# Side-chain replacements in a minibinder against a thiol-disulfide oxidoreductase

The target was a thiol-disulfide oxidoreductase from a Paracoccaceae bacterium, or possibly one domain of it.

Target sequence: MEKKLEIIYNENCPVCRFEINHYKTYAAKKNLSIKFIDLNNVDLKKWNLTKDKAAQRLYAFDQGKKYEGVSAFNILWSKMPRYKFLAFIVQIPILNKASNITYDKILAPIIYKMHLKRELKKSINAKATR

Starting binder: QEMSIEDAYERVMERIIELYERRRRARGDDDDDDDDDFFFNFFFLQAAAALLALRYLRRRRQQ

Here is the predicted structure of the unmutated complex.
């Protein structure tokens, strides 16, 4: 059974959507076997994820292996010829450590808080229309 | 009223995305090399925006 690289992302996150839409366009032009999955429109049980967990970090699944955070970006970049050099740079030990700290401790929590604010706003609006 | 880190980050990133999209439409053609160059740096740009927002908020708390 052939397994494509699968990227699980949040389409409702404007920054995430902006970056992933570029990668989608690039992969289509280069005819790359990469599947981009919006966490909002699918049952995540196949990947053993909840929607809350999937909104906290980028997730990638390649050949049955799960990657999250910077390693998910790294596996995605490694499959795209233009971005392979970026994947190599981020794997340099000092840069990899700095990238993981920055993403895990700063960027991902900020994006998750933005997600929570959007979810709260949707709940309030749904209640108000009743 | 104090601005949160996520609000500051969101405003910076929305402005960057808006400027990119305006420049892309102004070009009027499909120049993939320019787009690829922008996105080559986009991950680092996000990190920089987050760190600058943190520095800005720390400076405000010290005043």
């Amino acid at each position: 059974m052939e397994k494509k690289l699968e990227i699980i992302y949040n389409e409702n996150c404007p920054v995430c959507r902006f970056e992933i839409n570029h990668y989608k366009t690039y992969a289509a032009k280069k005819n790359l076997s990469i599947k981009f999955i919006d966490l909002n429109n699918v049952d995540l049980k196949k990947w053993n994820l909840t929607k809350d967990k999937a909104a906290q970090r980028l997730y990638a699944f390649d050949q049955g292996k799960k990657y999250e955070g910077v390693s998910a970006f790294n596996i995605l970049w490694s499959k795209m010829p233009r971005y392979k050099f970026l994947a190599f740079i981020v794997q340099i030990p000092i840069l990899n450590k700095a990238s993981n700290i920055t993403y895990d401790k700063i960027l991902a929590p900020i994006i998750y808080k933005m997600h929570l604010k959007r979810e709260l706003k949707k709940s309030i609006n749904a209640k108000a229309t009743r | 009223q104090e601005m949160s880190i996520e609000d500051a980050y969101e405003r910076v990133m929305e402005r960057i995305i808006e400027l990119y999209e305006r420049r892309r439409r102004a070009r009027g053609d499909d120049d993939d090399d320019d787009d690829d160059d922008f996105f080559f740096n986009f991950f680092f740009l996000q990190a920089a925006a987050a760190l600058l927002a943190l520095r800005y908020l720390r400076r405000r708390r010290q005043q």

The site was helical and largely hydrophobic, with charged residues among and around its nonpolar patches. The 63-residue binder laid its first helix against target Val15, Phe18 and the stretch from Leu107 to Lys117. Its second helix presented aspartates to target Lys29 and Arg82, and phenylalanines to an aromatic surface including target Phe18, Phe73 and Tyr83.

All structures and binding outcomes here were predicted by computer, and none was measured. Each step made replacements in the parent, the best binder so far, and only improvements were carried forward.

## Step 1: Glu6→Lys + Phe39→Val + Leu54→Met

Binder Glu6 formed a salt bridge with target Lys117, Phe39 lay against target Phe18, Glu19 and His22, and Leu54 had no steady partner. Predicted affinity was far lower after the replacements, and no reliable binding arrangement emerged. Charge repulsion and the lost ring were both plausible causes.

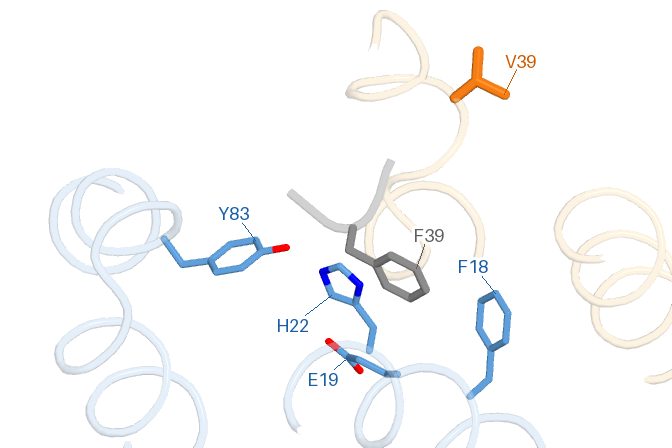
Phe39→Val, laid onto the parent's pose near target Phe18, Glu19 and His22, with the old side chain gray, the new one orange and target residues blue. Here and below, any dashes link polar atoms that lie close in one sampled model; the discussion ignores those that don't recur across predictions.

## Step 2: Asp32→Met + Asp36→Thr

Binder Asp32 paired with target Lys29, while Asp36 rested on target Tyr26 and Arg82. The variant underperformed in silico. Met32 found no lasting contact, Thr36 only grazed target Arg82, and binder Asp37 lost its salt bridge to that arginine, suggesting a loosened acidic segment.

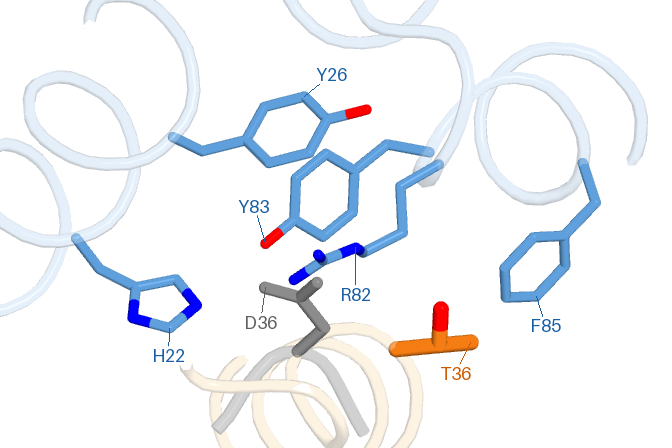
Asp36→Thr beside target Tyr26 and Arg82.

## Step 3: Glu10→Arg + Phe39→Ile + Ala47→Val

Binder Glu10 touched target Met114, Phe39 covered target Phe18, Glu19 and His22, and Ala47 brushed target Thr102. The combination was predicted to weaken binding. Arg10 and Val47 met the same partners, but Ile39 exchanged target Phe18 for Tyr83, perhaps because it could not span the same surface as a ring.

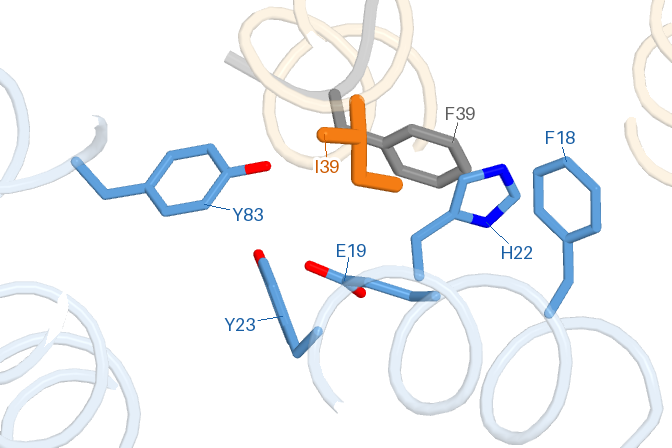
Phe39→Ile among target Phe18, Glu19, His22 and Tyr83.

## Step 4: Tyr20→Ala + Phe39→Thr

Both binder rings contacted target Phe18. Removing them was predicted to destabilize the complex. Ala20 scarcely reached that residue, and Thr39 touched only target Tyr83. Binder Glu21 gained contact with target Phe18 but was probably a poor substitute for aromatic cover.

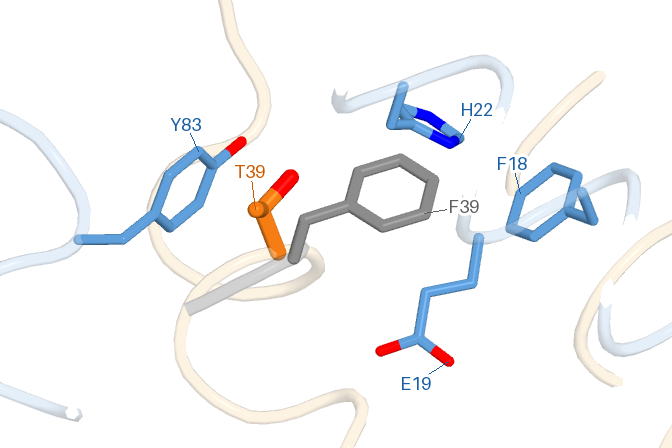
Phe39→Thr with target Phe18, Glu19, His22 and Tyr83.

## Step 5: Gln46→Lys + Ala47→Leu

Binder Gln46 hydrogen-bonded to target Glu19 and lay on Val15 and Leu107, whereas binder Ala47 hardly reached target Thr102. This variant outperformed the parent in silico and took its place.

Lys46 kept the nonpolar contacts and turned the hydrogen bond into a salt bridge. Leu47 extended across target Ser99, Thr102, Tyr103 and Leu107. Charge pairing and fuller packing could each have helped, but their contributions were not separated.

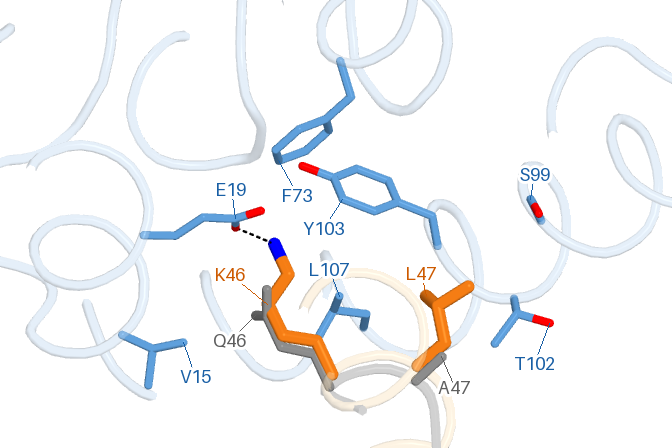
Gln46→Lys + Ala47→Leu facing target Glu19, Ser99, Thr102, Tyr103 and Leu107.

## Step 6: Tyr20→Phe + Phe38→Val + Leu47→His

Binder Tyr20 and Phe38 touched target Phe18, and Leu47 occupied the patch around target Tyr103. Predicted affinity fell. Phe20 retained its contact, but Val38 lost target Phe18 and His47 lost target Ser99. Reduced aromatic cover or a polar ring in a mostly nonpolar patch may have been responsible.

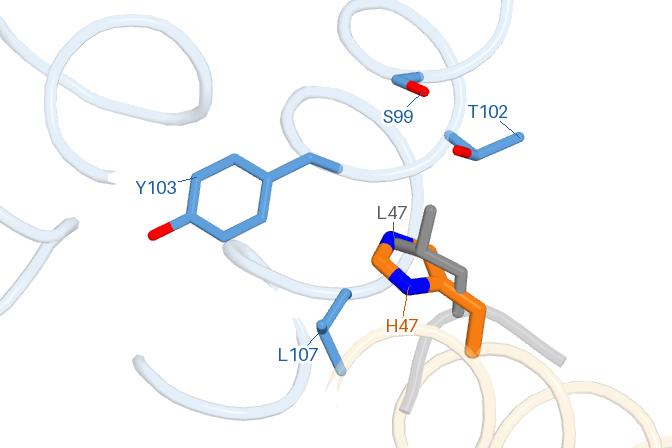
Leu47→His near target Ser99, Thr102, Tyr103 and Leu107.

## Step 7: Asp32→Pro + Asp37→Asn

These binder aspartates formed salt bridges with target Lys29 and Arg82, respectively. Predicted binding was essentially unchanged, and the parent stayed. Pro32 only skimmed the lysine, while Asn37 hydrogen-bonded to the arginine. Neither bridge appeared essential, as is common where water competes for charged groups.

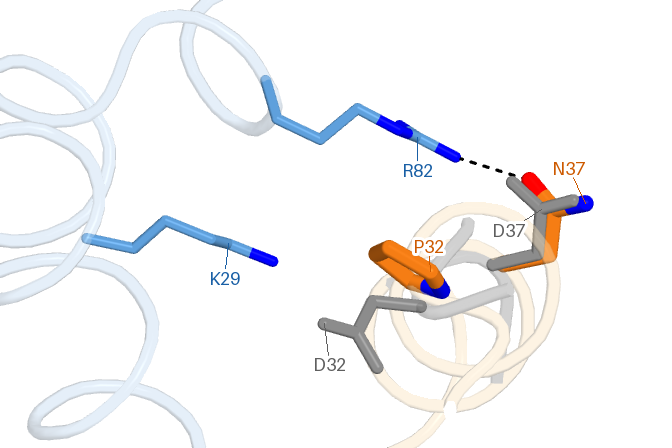
Asp32→Pro + Asp37→Asn beside target Lys29 and Arg82.

## Step 8: Asp36→Ser + Phe39→Met + Ala50→Met

Binder Asp36 engaged target His22, Tyr26, Arg82 and Tyr83. Binder Phe39 still covered the patch at target Phe18, and Ala50 touched target Leu107. The replacements were predicted to destabilize the complex severely. The binder could not be placed with confidence, so no contacts were available to explain the loss.

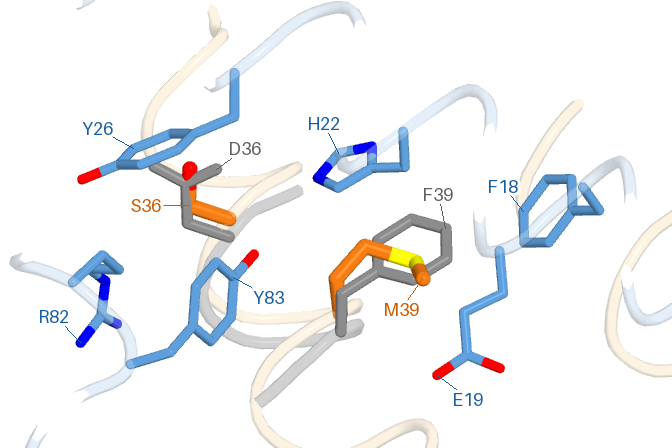
Asp36→Ser + Phe39→Met among target Phe18, His22, Tyr26 and Arg82.

## Step 9: Tyr9→Asp + Glu10→Arg + Ile17→Val

Binder Tyr9 lay across target Leu107, Ile110, Ile111 and Met114. Binder Glu10 shared that methionine, and Ile17 touched target Val15 and Phe18. The variant greatly underperformed in silico and had no dependable pose. Putting a carboxylate against the hydrophobic patch at position 9 was a likely contributor.

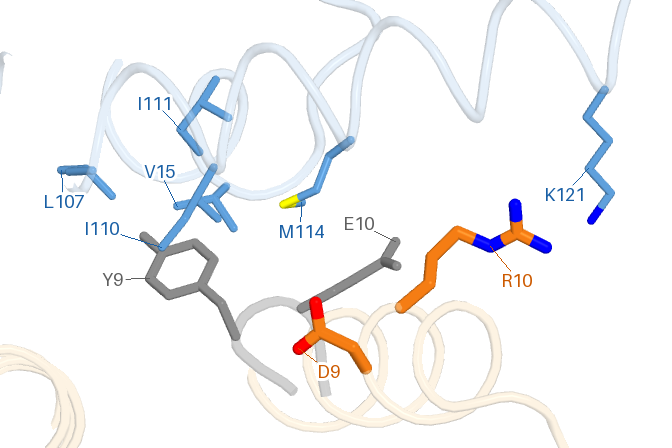
Tyr9→Asp + Glu10→Arg, laid onto the parent's pose near target Leu107, Ile110, Ile111 and Met114.

## Step 10: Glu21→Tyr + Asp34→Ala

Binder Glu21 grazed target Phe18, and Asp34 made no steady contact. Together the replacements were predicted to strengthen binding, and both were kept. Tyr21 settled against target Phe18, plausibly suiting that ring better than a carboxylate had. Ala34 remained off the interface, although its preference for helices might also have helped.

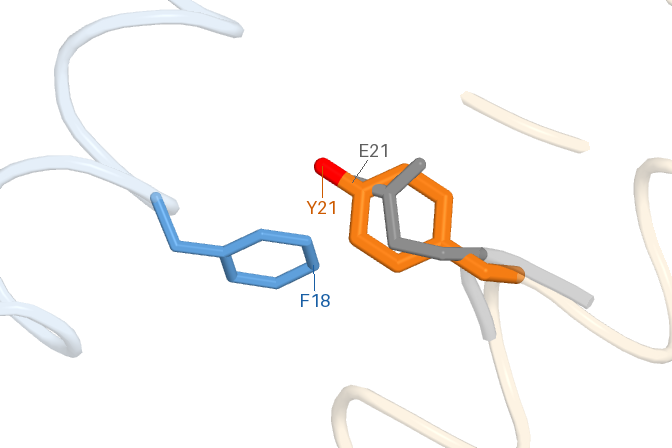
Glu21→Tyr next to target Phe18.

## Step 11: Glu6→Leu + Phe39→Asp

Binder Glu6 paired with target Lys117 and touched its neighbours Ile110, Lys113 and Met114. Binder Phe39 rested on target Phe18, Glu19 and His22. Predicted affinity dropped sharply, leaving the binding geometry uncertain. Leucine could not form the salt bridge, and Asp39 may have been repelled by target Glu19.

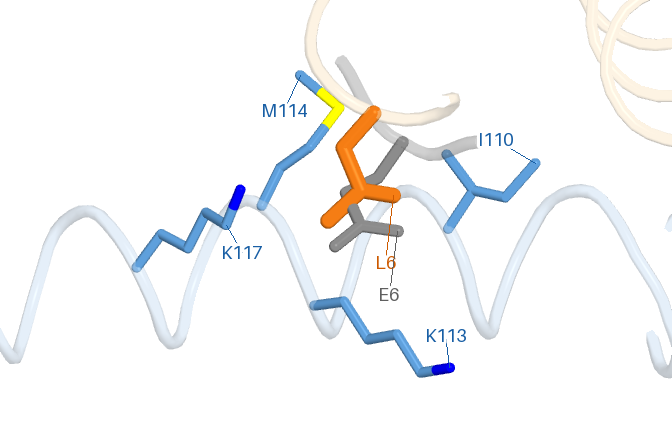
Glu6→Leu with target Ile110, Lys113, Met114 and Lys117.

## Step 12: Asp37→Glu + Phe40→Tyr + Lys46→Leu

Binder Asp37 and Lys46 paired with target Arg82 and Glu19, respectively, while Phe40 lay on target Tyr83 and Leu86. Binding was predicted to weaken greatly.

The binder shifted: Glu37 had no steady partner, Tyr40 moved to target Phe18, and Leu46 entered the patch around target Tyr103. The lost charge pair at position 46 may have helped hold the helix in register.

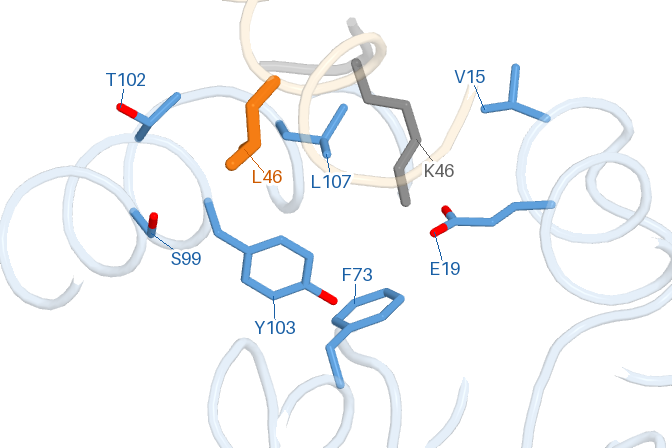
Lys46→Leu with target Val15, Glu19, Tyr103 and Leu107.

## Step 13: Val12→Ile + Tyr20→Phe + Arg58→Leu

Of these binder residues, only Tyr20 had a steady partner, target Phe18. Predicted affinity was higher, and the variant became the parent. Phe20 kept the same partner, while Ile12 and Leu58 gained none, so the contacts did not explain the improvement.

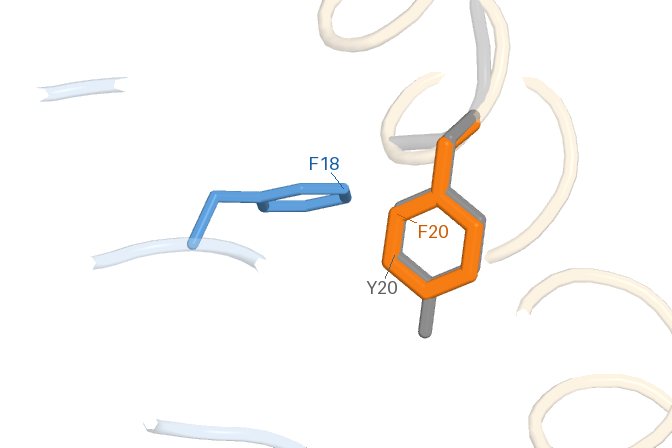
Tyr20→Phe beside target Phe18.

## Step 14: Glu10→Trp + Asp36→Glu

Binder Glu10 touched target Met114, and the contacts of Asp36 now included a salt bridge to target Arg82. The variant roughly matched the parent in silico and was not kept.

Trp10 added contacts with target Pro14 and Val15. Glu36 preserved the bridge but lost hydrogen bonds to target His22 and Tyr83. The effects may have cancelled, or both may have been small.

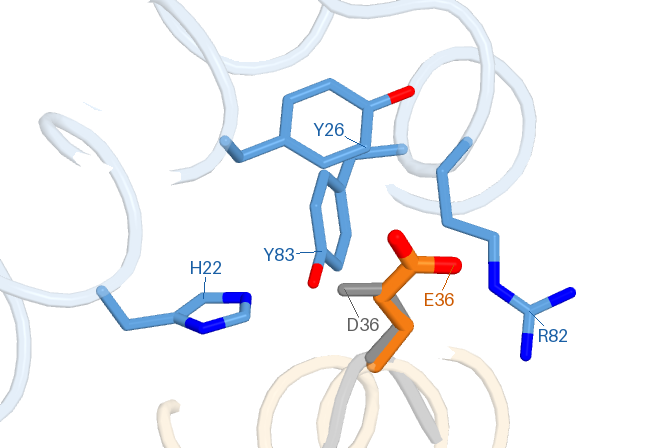
Asp36→Glu among target His22, Tyr26, Arg82 and Tyr83.

## Step 15: Ile17→Thr + Ala50→Asp

Binder Ile17 sat against target Val15 and Phe18, and Ala50 against target Leu107. The pair of replacements was predicted to destabilize the complex markedly, and no trustworthy pose remained. Both introduced polar groups at nonpolar contacts, where shedding water would probably have been costly.

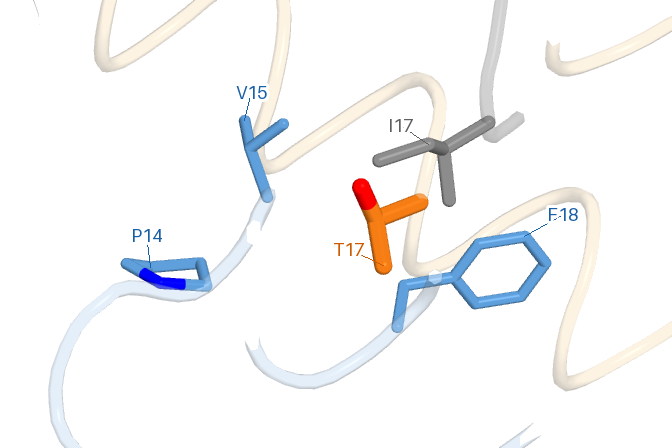
Ile17→Thr near target Pro14, Val15 and Phe18.

## Step 16: Tyr9→Phe + Asp37→Gly + Ala50→Val

Binder Tyr9 touched target Leu107 and Ile110, Asp37 paired with target Arg82, and Ala50 also met target Leu107. Predicted affinity was much lower.

Phe9 and Val50 both lost target Leu107, Gly37 made only glancing contacts, and several other first-helix contacts disappeared. Glycine may have loosened the second helix, or the branched valine may have disturbed a close fit.

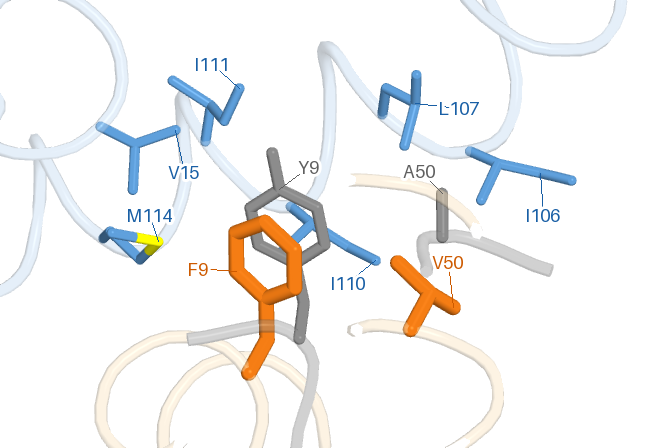
Tyr9→Phe + Ala50→Val facing target Ile106, Leu107, Ile110 and Met114.

## Step 17: Phe39→Pro + Leu47→Tyr + Leu51→Phe

Binder Phe39 covered target Phe18, Glu19 and His22, Leu47 contacted target Ser99, Thr102 and Tyr103, and Leu51 shared that threonine. In silico, the variant underperformed by a wide margin.

Tyr47 hydrogen-bonded to target Thr102 and nearby backbone, but Pro39 and Phe51 had no steady partners. Binder Asp36 also lost its hydrogen bonds. Proline probably distorted the helix as well as removing an aromatic contact.

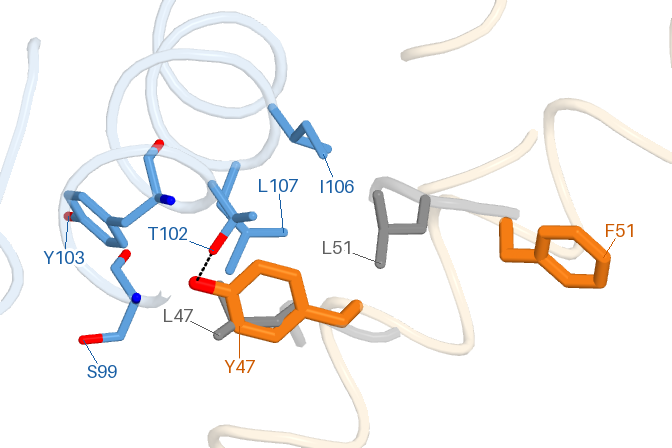
Leu47→Tyr + Leu51→Phe near target Ser99, Thr102, Tyr103 and Leu107.

## The resulting design

The best design came from step 13 and carried Val12→Ile + Tyr20→Phe + Glu21→Tyr + Asp34→Ala + Gln46→Lys + Ala47→Leu + Arg58→Leu. It far outperformed the starting binder in silico, and its interface was modelled with confidence.

Final sequence: QEMSIEDAYERIMERIIELFYRRRRARGDDDDDADDDFFFNFFFLKLAAALLALRYLLRRRQQ

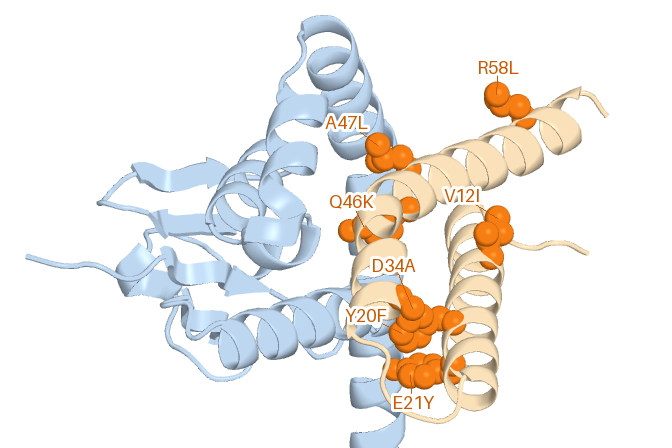
The whole final complex, with the target pale blue, the binder pale orange and side chains that differ from the start as orange spheres.

## What the predictions favored

Replacements always came in groups, so preferences at single positions remain inferences. The predictions favored hydrophobic cover around target Phe18, supplied by binder Ile17, Phe20, Tyr21, Phe38, Phe39 and Phe42. Every variant that replaced Phe39 fared worse. Binder Phe40, Phe43 and Phe44 extended this nonpolar face, although the last two were never varied. Along the target stretch from Ser99 to Ile110, the favored binder had tyrosine at position 9, leucine at 47 and a small alanine at 50.

The favored charges were binder Lys46 opposite target Glu19, an acid at binder position 36 beside target Arg82, and binder Glu6 opposite target Lys117. Salt bridges from binder positions 32 and 37 appeared dispensable. The predictions disfavored variants that put aspartate at positions 9, 39 or 50, polar side chains at 17 or 47, glycine at 37 or proline at 39.